The starting design was an 80-residue helical minibinder that sat with its first and third helices against a loop-rich surface of an NlpC/P60 family protein from Pseudomonadota. Every structure and binding outcome described here was computed, not measured.

Target sequence: MASIQVQLKLEDPRMPAYDRTAAAQYVNAHASVISTGHCAKFVRLAIERGGIMIDRTRDAKDYGQSLISAGFYEVNSAYLTKGDVVVIQPIASHPAGHMAMFDGRIWVSDFKQYHGFYPNQEYRTVQPPYKIYRHN

Starting binder: NQEDTALEAAEQMTDLLRYLVARAGRMSPERRARLADLVRTGGGLYRAARRDPHSRRLRRRIKRVTEAGARLLEDFDRAQ

Structure prediction before any mutation:
Amino acid sequence: MASIQVQLKLEDPRMPAYDRTAAAQYVNAHASVISTGHCAKFVRLAIERGGIMIDRTRDAKDYGQSLISAGFYEVNSAYLTKGDVVVIQPIASHPAGHMAMFDGRIWVSDFKQYHGFYPNQEYRTVQPPYKIYRHN
Amino acid sequence: NQEDTALEAAEQMTDLLRYLVARAGRMSPERRARLADLVRTGGGLYRAARRDPHSRRLRRRIKRVTEAGARLLEDFDRAQ
């Protein structure tokens, strides 16, 4: 007697879809030309524009659990999709870490990053740990 | 929330200019000329920022070049 449950599940609104295009457009449209120190805020607002609410943390470095709790899952960097989110652990000069969203072409945080997800040369030299997250 | 230094901003500017240079073969002569000017100006600002990495004046000038580079990229993308 699964047919009744399947029909009710087809209309179940409790699992919101992630509009990855809306999220990517939001972060791209609001990014500055150079960093403003607000990477986590911009990425969170973009995720929210995509329809997913995530718990805030003070620092970018701690957002992984918030993403997992909201239904994101970890992926590897070989196959990126629009709306993927990277969380990067700190370096000495930037103790909060970093966050960015892939817009289909580049990584975007509070600014557009034209050389990968590490936002500057110090990050690229130190290569702190990172995780990339996706939501369907 | 700490603003990036002039040197950090110069690195971000350079990332954008290199991104544009990689696409120069598909640009019009007019856009290539604009890019050449930005690369020349940006190179000077980068070298200055290495000598004075916390200069707010250099950071502002670097931001203006980065803004011009972003407009050039927008114009290029529209022409594709």

On helix 1, the binder's Q12 lay between target S35 and F111, D15 paired with target R124, and L16 and Y19 met target Y114. Helix 3 covered target V33 and I34, and its D77 formed a salt bridge with target R105. This design served as the first lead.

Round 1 tried E11S+Q12I+D77M, and the call was that predicted binding went down. S11 gained a hydrogen bond to the backbone of target Q121. I12 rested against target I34 and F111 but could not keep glutamine's bond to the S35 backbone, and M77 gave up the salt bridge with target R105. The polar losses plausibly outweighed the gain, though no single mutation could be blamed.

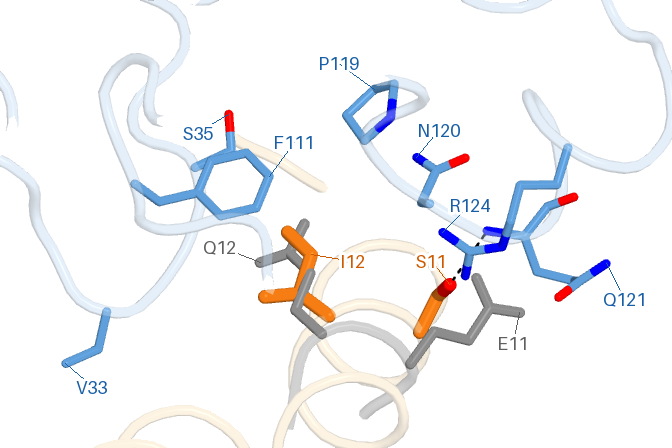
Q12I and E11S near target S35, F111 and Q121, with old side chains in gray, new ones in orange and target residues in blue. Throughout, dashed lines are the polar contacts of just the one model drawn; the text goes by what most predictions agree on, which may be fewer bonds.

Round 2 flagged Q12D as probably far looser than the current lead. Glutamine had hydrogen-bonded to the target's S35 backbone while leaning on F111; with aspartate, the binder could not be placed reliably. Aspartate is one carbon shorter, so it may have brought a charge into this spot without reaching the backbone partner.

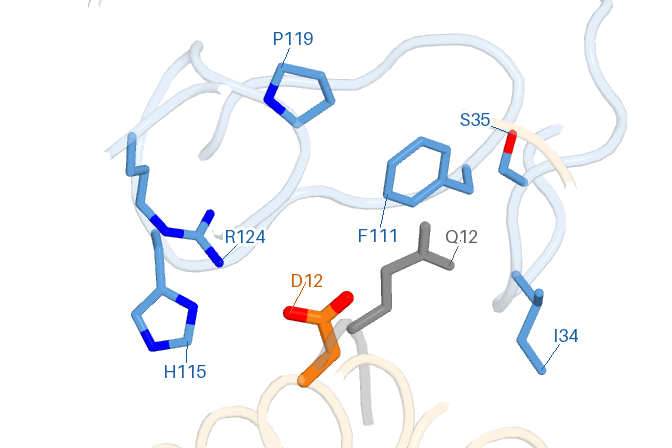
Q12D beside target I34, S35 and F111.

In round 3, the computed verdict on Q12H+L16K+A70E was strongly detrimental. No dependable complex emerged, so only the old contacts offered clues. Besides replacing Q12, the variant put charges where L16 had lain against target Y114 and A70 had grazed target V33. Charged groups are costly to shield from water, which may have made them poor partners for these surfaces.

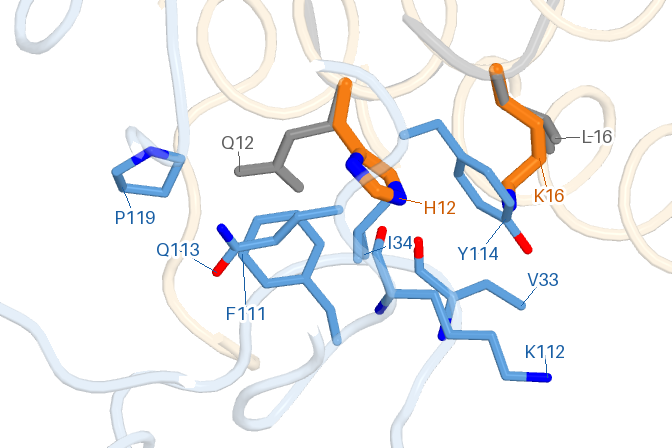
Q12H and L16K, laid onto the earlier design's pose, near target I34, F111 and Y114.

What happened to predicted binding with N1Y+E11N+D15E in round 4 was that it fell sharply. Where N1 had only skimmed the target, Y1 settled among target residues including H94, H98 and F111 and hydrogen-bonded to G97 and N120. N11 had no steady partner, while E15 kept the salt bridge with target R124. Elsewhere, the binder's E8 switched its hydrogen bond from target H94 to N120, and K63 left target V33. These contacts did not readily explain so large a drop.

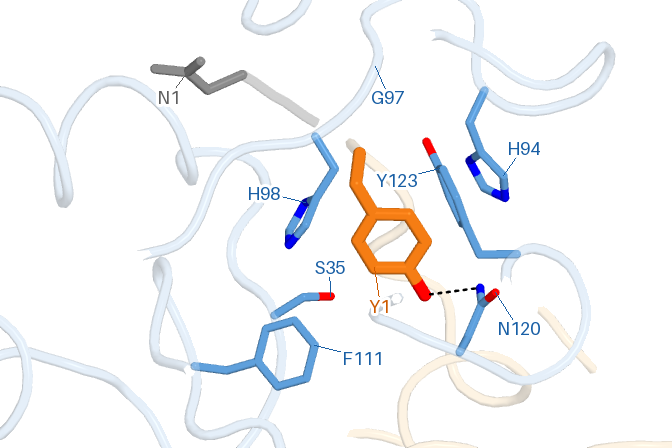
N1Y near target H94, H98 and F111, with the old binder laid onto the new pose.

The call for R59Y in round 5 was that modelled binding stayed about flat, and the lead was retained. Arginine had touched target I34 and hydrogen-bonded to the S35 backbone, whereas tyrosine merely brushed both. This suggested that the contacts from this helix 3 position contributed little.

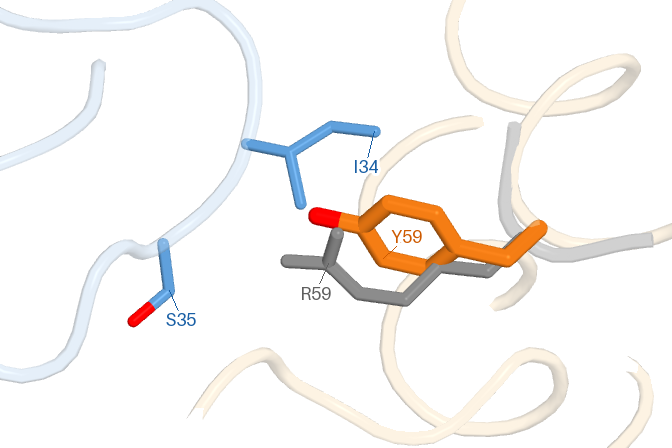
R59Y next to target I34 and S35.

Round 6 marked D4L+Y19I+K63W as probably much looser than the current lead, with no trustworthy predicted arrangement. In the lead, D4 touched target S35, K63 lay across target V33 and I34, and Y19 hydrogen-bonded to target R105 while contacting I106 and Y114. Isoleucine lacks tyrosine's ring and hydroxyl, and tryptophan may have crowded helix 3, but the effects were not separated.

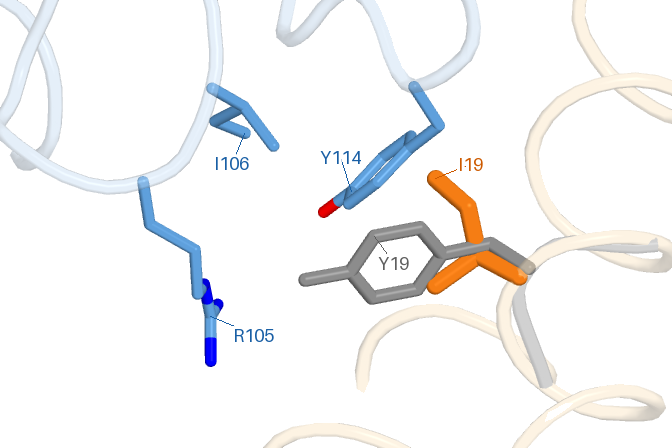
Y19I, laid onto the earlier design's pose, with target R105, I106 and Y114.

Round 7 assessed Q12D+K63R+E67R, and the predicted verdict was severely detrimental. The binder's position became uncertain, leaving it unknown whether the arginines could replace the contacts of K63 and E67 around target V33. Q12D alone had already had a similar effect, so the result said little about them.

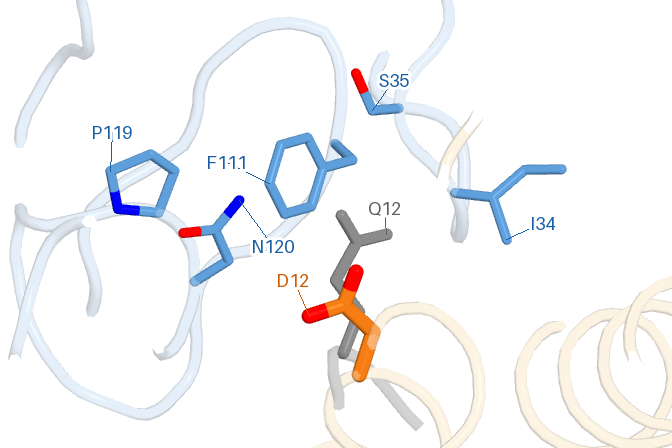
Q12D among target S35, F111 and P119.

With Y19M in round 8, expected binding went down steeply. Methionine still reached target Y114 but lost the hydrogen bond to R105 and the contact with I106. The binder's K63 also slipped off target V33 and its T66 off I34, although N1 gained a bond to the target's G37 backbone. A flexible hydrophobic chain apparently could not replace a ring carrying a hydroxyl.

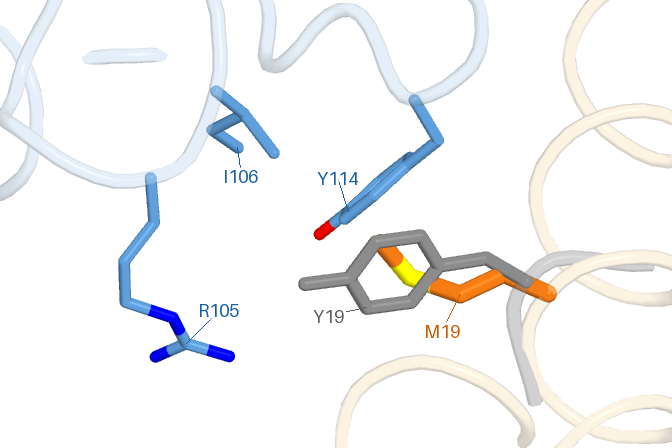
Y19M facing target R105, I106 and Y114.

For Q12M+Y19K+A70M in round 9, the call was a large fall in predicted binding, and no clear binding mode remained. M12 had no amide to offer the target's S35 backbone, K19 put a positive charge where tyrosine had bonded to target R105, and M70 added bulk near target V33. Any of these could have contributed.

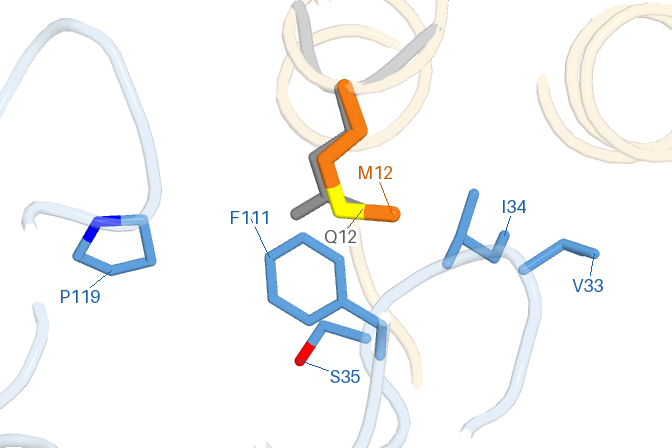
Q12M, laid onto the earlier design's pose, near target I34, S35 and F111.

Round 10 flagged Q12E as probably tighter than the current lead in the predictions, and it was carried forward. Glutamate kept the hydrogen bond to the target's S35 backbone and the contact with F111, and it also nestled against I34 and S35. It has glutamine's length and aspartate's charge, so the contrast with Q12D suggested that an acid suited this spot provided it had enough reach.

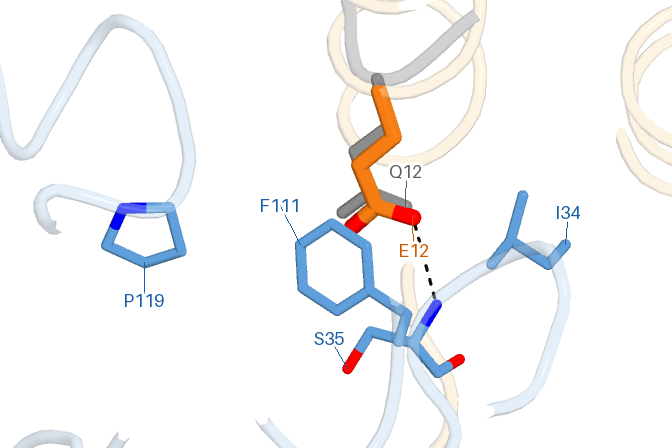
Q12E alongside target I34, S35 and F111.

Round 11 added N1T+Q2Y+E11Q to the new lead, and the computed verdict was heavily detrimental. In that lead, N1 made a backbone-to-backbone hydrogen bond with target G37, Q2 skimmed target T36 and G37, and E11 lay loosely by target N120, Q121 and E122. The variant could not be positioned with confidence, a larger effect than these light contacts explained.

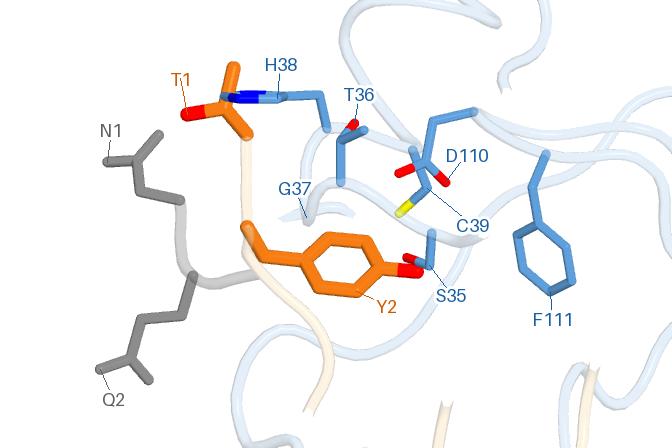
N1T and Q2Y, laid onto the earlier design's pose, by target T36, G37 and H38.

What happened with Y19R in round 12 was that predicted binding dropped a long way, leaving no reliable complex. Tyrosine had bonded to target R105 and lain against I106 and Y114. Arginine can donate hydrogen bonds, but it may have been repelled by R105 and made a poor substitute for the ring.

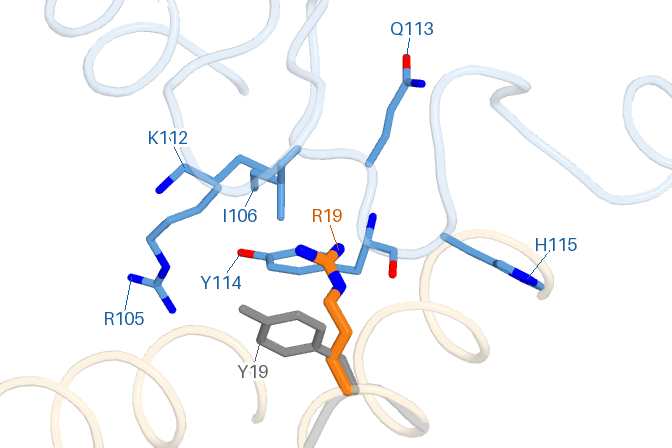
Y19R, laid onto the earlier design's pose, near target R105, I106 and Y114.

The call for E11T+E12Y+T66R in round 13 was that modelled binding was far down, and the new contacts could not be established. E11 had been peripheral, but E12 had fitted among target I34, S35 and F111, and T66 against target V33 and I34. Larger side chains at either close-fitting position may have held the binder away.

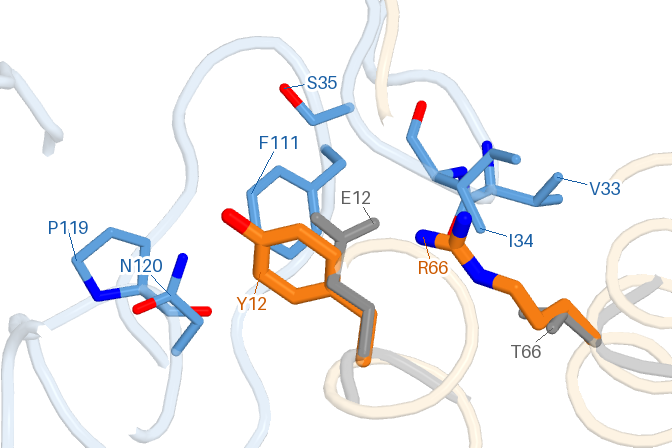
E12Y and T66R, laid onto the earlier design's pose, with target V33, I34 and F111.

Round 14 marked Q2I+D4N+R59E as predicted to be tighter than the current lead, which it replaced. I2 only grazed the target, as glutamine had. N4 added a hydrogen bond to target S35, and E59 kept the contact with target I34 while losing the S35 backbone bond. The binder's E12 gained a further bond to S35, its E8 no longer sat near the like-charged target E122, and its T66 left I34. Better hydrogen bonding around S35 was a plausible cause, though no mutation was isolated.

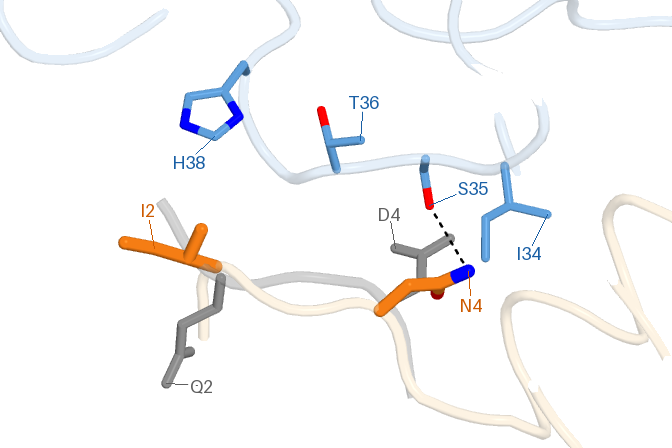
Q2I and D4N near target S35, T36 and H38.

In round 15, the predicted verdict on I2Q+E59R+T66A was beneficial, and this became the lead. Positions 2 and 59 returned to their starting residues: Q2 stayed at the fringe, and R59 traded contact with target I34 for the S35 backbone bond. A66 still touched target V33. The binder's E12 lost its extra bond to S35, and its E8 again approached target E122, so the contacts gave no clear reason for the gain. Alanine's small size and preference for helices may have helped.

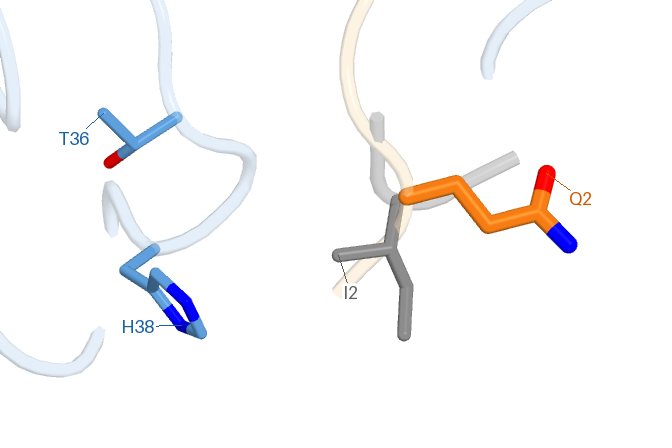
I2Q beside target T36 and H38.

With E12S+Y19M+A66Y in round 16, expected binding went down greatly, and the binder found no well-defined placement. Serine was probably too short to span target S35 and F111 as E12 had, and tyrosine added bulk where A66 met target V33. Y19M had already been costly alone in the starting design.

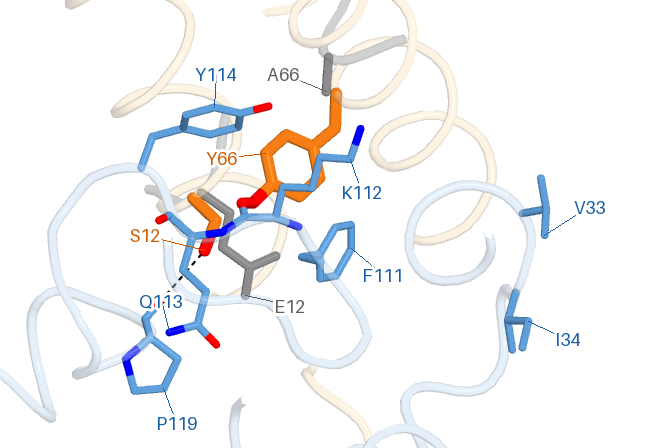
A66Y and E12S near target V33, I34 and F111.

The best design overall was the lead from round 15. It differed from the start by D4N+Q12E+T66A, had a confidently modelled interface and was predicted to bind far better.

Final binder: NQENTALEAAEEMTDLLRYLVARAGRMSPERRARLADLVRTGGGLYRAARRDPHSRRLRRRIKRVAEAGARLLEDFDRAQ

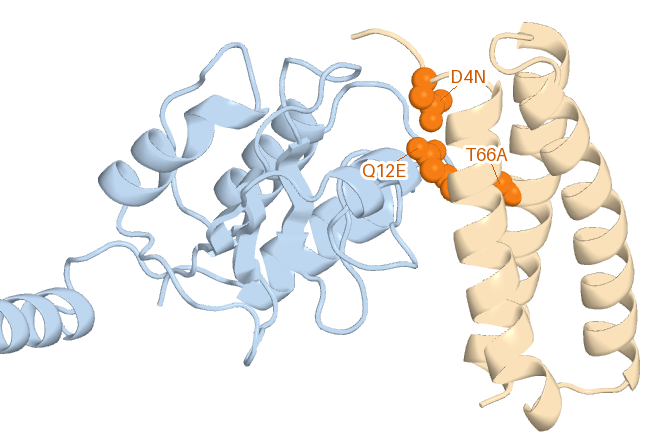
The whole final complex, with the target in pale blue, the binder in pale orange and the side chains of D4N, Q12E and T66A as orange spheres.

The predictions favored an interface carried by binder positions 12 and 19. Position 12 did best with glutamate, ahead of glutamine, both long enough to bond to the target's S35 backbone while lying against F111. Position 19 favored tyrosine, with its ring against target I106 and Y114 and a hydrogen bond to R105. The best design also retained L16 and L73 against target Y114, and D15 and D77 paired with target R124 and R105, though none was tested alone. Asparagine at binder position 4 and alanine at 66 were favored only in combination with other mutations, while position 59 appeared tolerant.

The clearest things to avoid were aspartate at binder position 12 and methionine or arginine at 19. Variants with bulkier helix 3 residues at 63, 66 or 70, facing target V33 and I34, were also predicted to bind poorly, but each carried a change at 12 or 19 as well, so that warning was less certain.